# Substitutions in an antibody Fv against a DUF4326 protein

The target was a bacterial DUF4326 domain-containing protein.

Target sequence: MTKPKVLRRGGIGVPRDAIYVGRPTKWGNPYVIGRDGTRKAVIQKYRLWLEGNEDLLAALPDLRGKTLTCWCAPRACHADILLEKANA

Starting Fv, numbered sequentially along each chain: VH: EVQLVESGGGLVQPGGSLRLSCAASGFTSTVYWDNWVRQAPGKGLEWVGEIRDINGTYTTHYAESVKGRFTISRDDSKNSLYLQMNSLKTEDTAVYYCARQQFLSGPSSSLERFSDPWGQGTTVTVSS VL: DIVMTQTPLSLSVTPGQPASISCKSSQSYEDSDITGDLNWVLQKPGQSPQRLIYELSKRFSGVPDRFSGSGSGTDFTLKISRVEAEDVGVYYCMQYGRYMTFGQGTKLEIK

This is the structural model for those sequences.
């Protein structure tokens, strides 16, 4: 049994039950690289935003144990935060 | 069932002012990126500007061609988006559309009902 | 800022034949998100624009399956497998990863 991870949307080997967490889903990062900072800064802004969002926090169990997908993988992105929070 | 309706267009002289409105209805999401887009007669689509709310703070950005002359605002209590246009030029003659990008819940059922509507447009004519 | 460049700017197609429209972005590196923010918009004659494709390849509700989107990096494509008379209009690629930006448009006509 493989551990849950982040894979690129549309990539080879993505499980059928993988959950897309990019825009326009509720999991999408509302912060934009360049406009809102560097890649690292935008990911940290996402973390703080998620931690203050009660509705998203209540929905995190839906992501537990699932492969997450986004268009940014394998580069670091907000999906890494979601993976961490959902499986903690 | 989501809908955007633009209004407030009309004929105005160069140097004049006009305020456009965009009434939103049927939206239930918590995050919206709202945009004004225009189309001059016989031309393509041109982005005018955006407004979005993140953490209770509205931020705005504008196309270079309208910076300093146009202002976007949003009043969530009235479900409305506005474009205040000042110092109008003949080059501003266009049909103006509002467009809303929303973040949806649930991947399968949301994708089947996913709608990011455009309004029907309102015409602004800037002419002597 | 990102510039979206479409080719061709005009296309004349016999009904039932395929059509393909290319869209290239000026920048991809910091915007791996632009792939997911890529849309295609159709403006039929005398009508307001309507969205066809979101998230690179997903069709909006009511869009026929003869429309397909694809691409990666800076190169994106809209294909119509069998053009029908109702498909006439101007097609725009659009991205909203940084600021909403449109290509110049591709006018599709029936031969």
């Amino acid at each position: 049994m493989t551990k849950p991870k982040v894979l690129r949307r549309g990539g080879i080997g993505v499980p059928r039950d993988a959950i897309y967490v990019g825009r326009p889903t509720k999991w999408g990062n509302p912060y934009v690289i360049g406009r809102d900072g560097t890649r690292k800064a935008v990911i940290q802004k996402y973390r703080l935003w998620l931690e203050g969002n009660e509705d998203l926090l209540a929905a995190l169990p839906d992501l537990r144990g699932k492969t997450l997908t986004c268009w940014c993988a394998p580069r670091a992105c907000h999906a890494d935060i979601l993976l961490e929070k959902a499986n903690a | 069932e989501v809908q955007l309706v633009e209004s407030g267009g009309g004929l105005v002289q160069p140097g004049g002012s006009l305020r456009l409105s965009c009434a939103a209805s049927g939206f239930t999401s918590t995050v919206y990126w709202d945009n004004w887009v225009r189309q001059a007669p016989g031309k393509g689509l041109e982005w005018v500007g955006e407004i979005r709310d993140i953490n209770g703070t509205y931020t705005t950005h504008y196309a270079e061609s309208v910076k300093g002359r146009f202002t976007i605002s949003r009043d969530d209590s009235k479900n409305s988006l506005y474009l205040q246009m000042n110092s109008l030029k003949t080059e501003d003659t266009a049909v103006y559309y509002c467009a809303r990008q929303q973040f949806l819940s649930g991947p399968s059922s949301s994708l089947e009902r996913f709608s990011d509507p455009w309004g029907q447009g309102t015409t602004v004519t800037v002419s002597s | 800022d990102i510039v979206m460049t479409q080719t061709p700017l005009s296309l004349s197609v016999t009904p039932g034949q395929p059509a393909s429209i290319s869209c290239k972005s000026s920048q991809s590196y910091e915007d791996s998100d632009i792939t997911g923010d890529l849309n295609w918009v159709l403006q039929k004659p005398g009508q307001s624009p309507q969205r066809l494709i979101y998230e690179l390849s997903k069709r909006f509700s009511g869009v026929p399956d003869r429309f397909s989107g694809s691409g990666s990096g800076t190169d994106f494509t809209l294909k119509i497998s069998r053009v029908e008379a109702e498909d006439v209009g101007v097609y725009y690629c659009m991205q909203y990863g940084r600021y909403m930006t449109f290509g110049q448009g591709t006018k599709l006509e029936i031969k």

Every structure and binding outcome below came from computation rather than experiment.

## Step 1: heavy-chain F103E

Heavy-chain F103, in CDR-H3, rested against target R23 and G28. Following F103E, the binder was predicted to bind less tightly than the starting design, which remained the parent. The variant could not be placed reliably. Glutamate might have paired with R23, but this site probably preferred a flat ring to a charge.

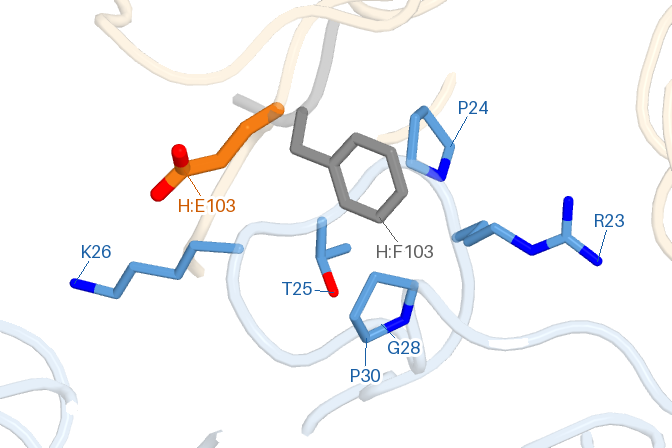
Heavy-chain F103E near target R23, G28 and P30, with the old side chain gray, the new one orange and target residues blue. Each close-up shows one of several predicted models, with close polar atoms joined by dashes; a bond that most other predictions lack is treated as absent in the text.

## Step 2: heavy-chain W33Y

Heavy-chain W33, in CDR-H1, lay against target R23, P30 and V32. Once W33Y was made, the modelled interaction was strengthened, and the variant became the parent. Y33 hydrogen-bonded to the P30 backbone. Heavy-chain V31 and F103 also gained contact with P30, and heavy-chain I54 reached target W49, suggesting that the smaller ring let its neighbours settle closer.

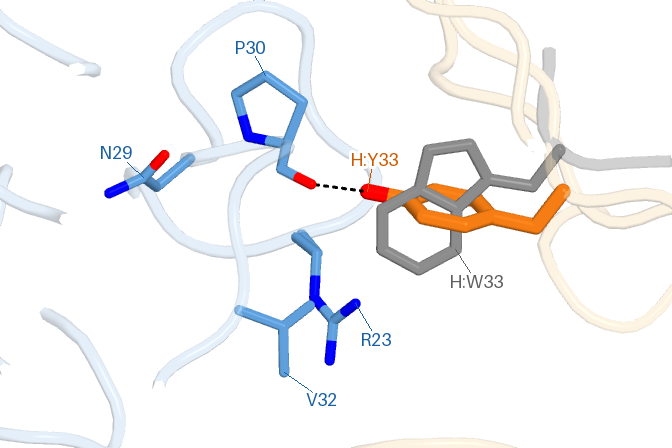
Heavy-chain W33Y beside target R23, P30 and V32.

## Step 3: heavy-chain R52K

Heavy-chain R52, in CDR-H2, formed a salt bridge with target D36 despite sitting near the positive target R35. Against the parent, R52K was computed to be strongly negative for binding and was dropped. No dependable placement emerged. Because lysine kept the charge, arginine's reach and flat, hydrogen-bonding guanidinium group probably mattered.

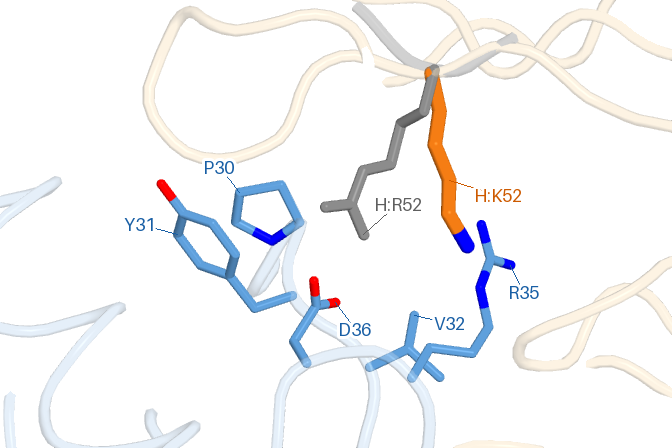
Heavy-chain R52K, laid onto the parent's pose, near target R35 and D36.

## Step 4: heavy-chain D53N/light-chain G97Y

Heavy-chain D53, in CDR-H2, had no consistent target contact, while light-chain G97, in CDR-L3, only grazed target R23 and V32. Placed in the parent, D53N/G97Y shifted predicted binding favorably, and both were carried forward.

N53 made no consistent contact either, but Y97 covered V32 and hydrogen-bonded to the target I33 backbone. Light-chain E30 and S32 engaged target R39 and I33, respectively, while heavy-chain V31 left target P30. Tyrosine plausibly filled a gap, although this step did not separate the substitutions.

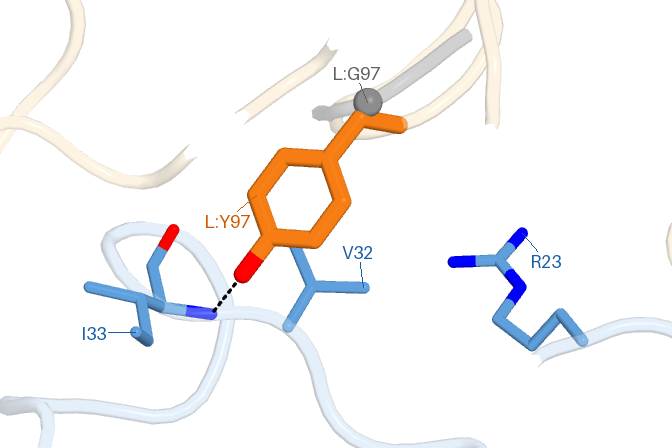
Light-chain G97Y beside target R23, V32 and I33.

## Step 5: heavy-chain L104Q/S105E

In CDR-H3, heavy-chain L104 leaned on target P24 and made backbone-to-backbone hydrogen bonds with P24 and K26; heavy-chain S105 brushed K26. Once L104Q/S105E was made, the binder was expected to grip far more loosely than the parent, and the pair was discarded. The complex could not be modelled with confidence. More polar side chains may have unsettled the loop's backbone pairing, but neither substitution could be blamed alone.

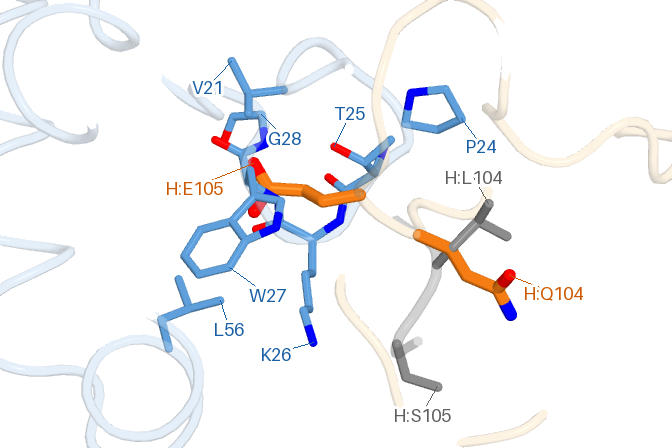
Heavy-chain L104Q/S105E, laid onto the parent's pose, near target P24, T25 and K26.

## Step 6: light-chain Y97W

Light-chain Y97 contacted target V32 and hydrogen-bonded to the I33 backbone. Following Y97W, the binder was predicted to bind much less tightly, so tyrosine stayed. Tryptophan kept the V32 contact without the hydrogen bond. Light-chain Y29 and E30 lost contacts with target G34, T38 and R39, although light-chain D31 gained a salt bridge to R39. The bulkier ring may have displaced neighbouring CDR-L1.

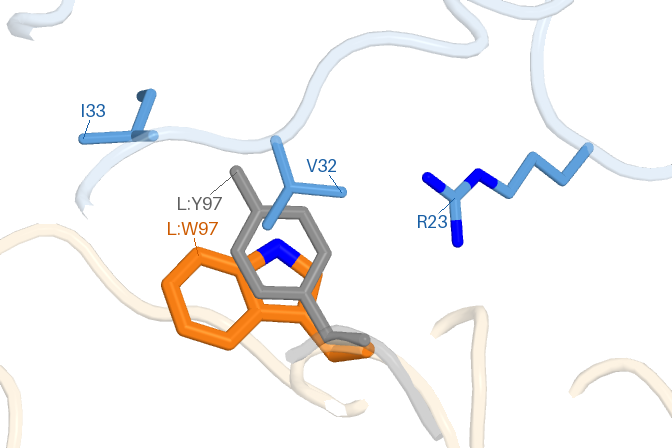
Light-chain Y97W with target R23, V32 and I33.

## Step 7: heavy-chain L104P

Heavy-chain L104 touched target P24 and paired with the backbone of P24 and K26. Once L104P was made, the modelled interaction was severely undermined, and the parent was kept. Proline only skimmed P24, T25 and K26, and light-chain E55 lost its hydrogen bond to target W71. Proline lacks an amide hydrogen and restricts the backbone, which probably prevented the pairing.

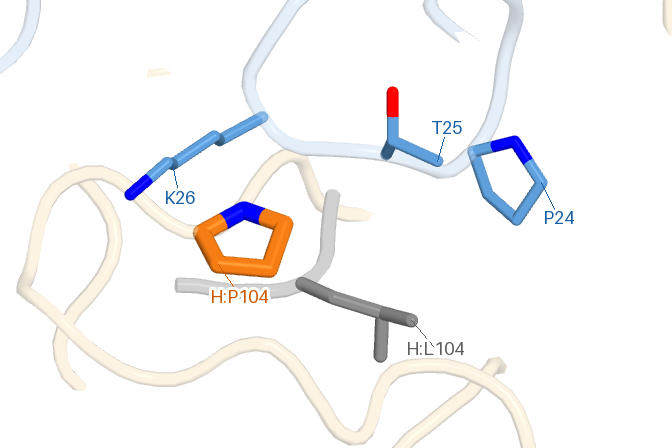
Heavy-chain L104P beside target P24, T25 and K26.

## Step 8: light-chain T35D

Light-chain T35, in CDR-L1, sat against target W71. Compared with the parent, T35D was computed to be strongly negative for binding and was set aside. Aspartate left W71 and made only faint contact with target R8, while light-chain Y29 and E30 lost contacts with target I33, G34 and T38. A carboxylate was probably a poor partner for the indole ring.

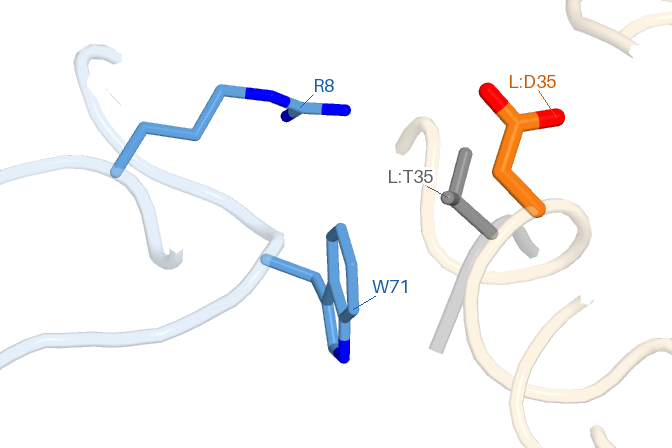
Light-chain T35D near target R8 and W71.

## Step 9: light-chain Y97N

The parent's light-chain Y97 lay over target V32 and bonded to the I33 backbone. Y97N shifted predicted binding very unfavorably and was not retained. Asparagine scarcely reached target R23 and V32, and contacts from light-chain Y29 to target I33 and heavy-chain F103 to target P24 disappeared. The amide seemed too short to replace either the ring or its hydroxyl.

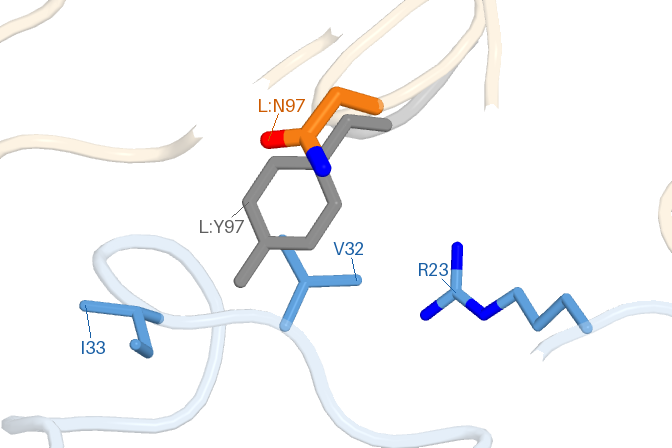
Light-chain Y97N near target R23, V32 and I33.

## Step 10: light-chain G36S

Light-chain G36, in CDR-L1, lightly touched target W71. With G36S, the binder was expected to grip far more loosely than the parent, so glycine remained. Serine only grazed target R23 and W71, but the pose shifted and heavy-chain L104 lost its backbone bond to target P24. The loop may have needed glycine's small size or unusual backbone angles.

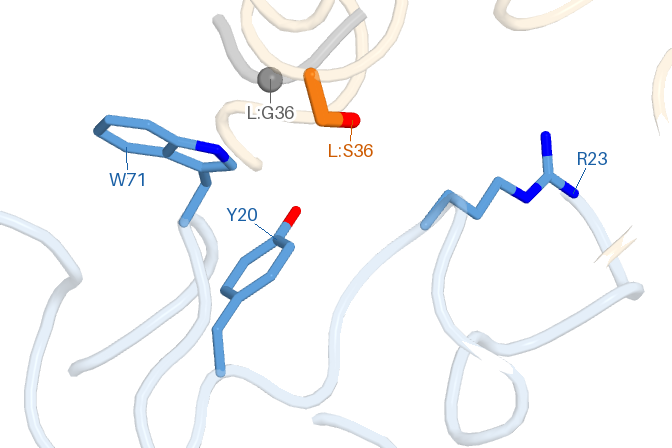
Light-chain G36S with target Y20, R23 and W71.

## Step 11: light-chain Y97F

Y97F removed just the hydroxyl from light-chain Y97, which contacted target V32 and the I33 backbone. Following this substitution, the binder was predicted to bind less tightly, and the parent stood. Phenylalanine still met V32, but the hydrogen bond was gone, as was the contact from light-chain S32 to I33. The penalty was milder than with tryptophan or asparagine, suggesting that ring fit and hydroxyl both contributed.

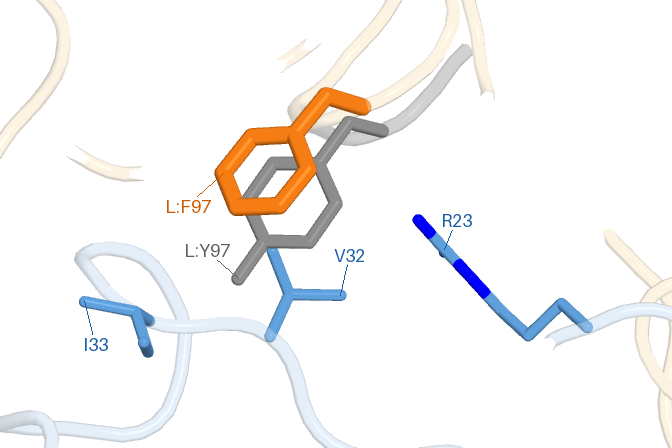
Light-chain Y97F beside target R23, V32 and I33.

## Step 12: heavy-chain R52Y

Heavy-chain R52 lay along target R35 and formed a salt bridge with D36. Once R52Y was made, the modelled interaction was greatly undermined, and arginine was kept. Tyrosine preserved contact with R35 but lost the bridge. Together with R52K, this suggested that the site needed both arginine's charge and its shape.

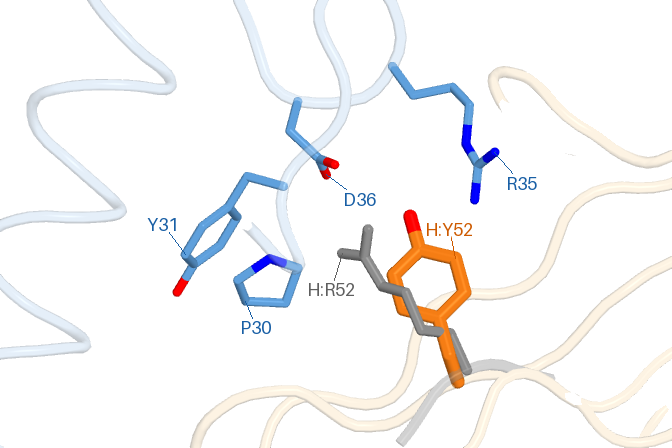
Heavy-chain R52Y near target P30, R35 and D36.

## Step 13: heavy-chain F103H

Heavy-chain F103 now contacted target R23, P24, G28 and P30. Against the parent, F103H was computed to be positive for binding and was carried forward. Histidine kept those contacts except P24. Heavy-chain N55 gained a hydrogen bond to target W49, while heavy-chain Y33 lost its bond to P30. A smaller, more polar ring may have suited this loop while retaining the flat face that glutamate lacked.

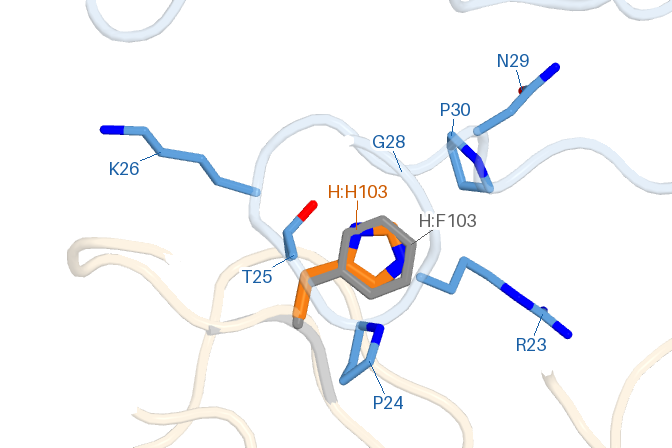
Heavy-chain F103H among target R23, P24, G28 and P30.

## Step 14: heavy-chain I54H

Heavy-chain I54, in CDR-H2, nestled against target P30, Y31 and W49. Placed in the parent, I54H shifted predicted binding very unfavorably and was dropped. Histidine touched target G28, P30 and W49 in an altered pose, and heavy-chain R52 lost its interactions with target P30, R35 and D36. A polar ring on this hydrophobic patch probably pulled the loop out of position.

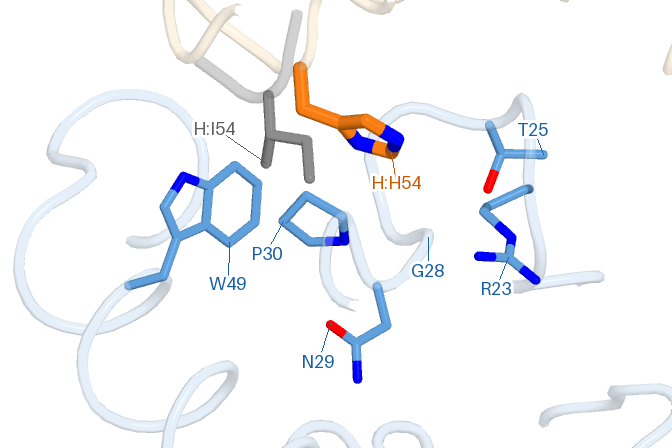
Heavy-chain I54H, with the parent laid onto the new pose, near target G28, P30 and W49.

## Step 15: light-chain T35Y

Light-chain T35 still rested on target W71. Once T35Y was made, the binder was expected to grip much more loosely than the parent, so threonine stayed. Tyrosine also met W71, but contacts changed elsewhere: heavy-chain Y33 gained a hydrogen bond to target R23, heavy-chain H103 left R23, and light-chain Y29 left target I33. The local contact did not explain the result, though the added bulk may have strained the wider fit.

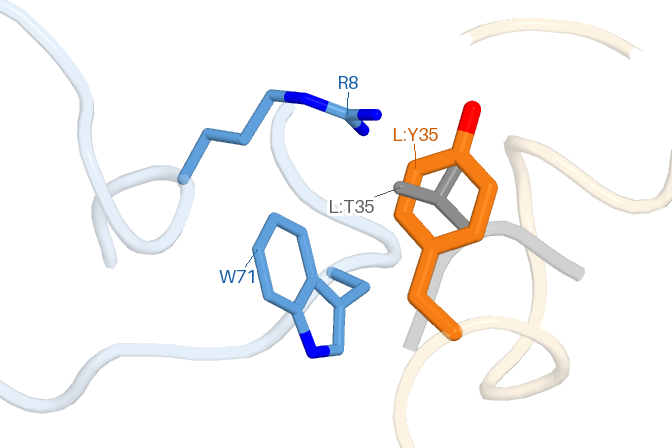
Light-chain T35Y beside target R8 and W71.

## Step 16: light-chain E55I

Light-chain E55, in CDR-L2, formed a salt bridge with target R9 and a hydrogen bond with W71. Following E55I, the binder was predicted to bind far less tightly, and the parent was retained. Isoleucine lay against target Y20, P24 and W71, but this nonpolar contact apparently could not make up for the lost polar bonds.

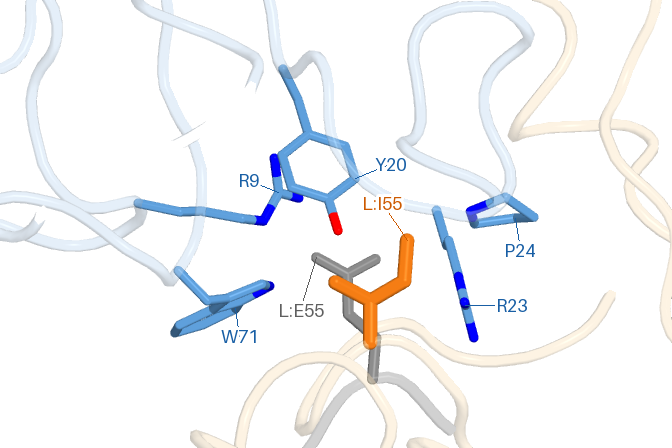
Light-chain E55I among target R9, Y20, P24 and W71.

## The resulting design

The best design carried heavy-chain W33Y/D53N/F103H and light-chain G97Y. Its predicted binding was far better than that of the start, and its interface was modelled with confidence.

Final sequence: VH: EVQLVESGGGLVQPGGSLRLSCAASGFTSTVYYDNWVRQAPGKGLEWVGEIRNINGTYTTHYAESVKGRFTISRDDSKNSLYLQMNSLKTEDTAVYYCARQQHLSGPSSSLERFSDPWGQGTTVTVSS VL: DIVMTQTPLSLSVTPGQPASISCKSSQSYEDSDITGDLNWVLQKPGQSPQRLIYELSKRFSGVPDRFSGSGSGTDFTLKISRVEAEDVGVYYCMQYYRYMTFGQGTKLEIK

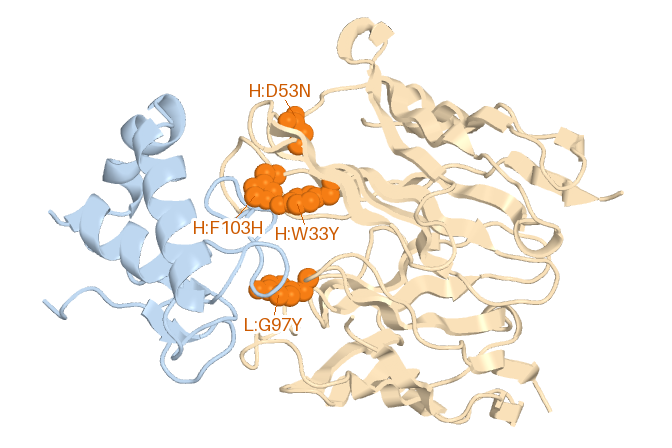
The whole final complex, with the target pale blue, the binder pale orange and side chains that differ from the start as orange spheres.

## What the target wanted from a binder

On the heavy chain, the predictions favored arginine at 52 for target D36 and hydrophobic isoleucine at 54 for target P30, Y31 and W49. They preferred a compact ring at 103, with histidine ahead of phenylalanine, and leucine at 104, whose backbone paired with target P24 and K26. Tyrosine outperformed tryptophan at 33, although its hydrogen bond did not persist in the final model.

On the light chain, they favored tyrosine at 97, supplying a ring for target V32 and a hydroxyl for the I33 backbone. Around target W71 they preferred small residues, threonine at 35 and glycine at 36, along with glutamate at 55, which also bridged to target R9.

The predictions argued against replacing those salt-bridging residues, even with lysine for arginine. Other choices to avoid were histidine at heavy-chain 54, proline at heavy-chain 104, acids at heavy-chain 103 or light-chain 35, and extra bulk at light-chain 35, 36 or 97. Several disfavored variants gained contacts, so a new contact seemed useful only when the surrounding interface stayed largely in place.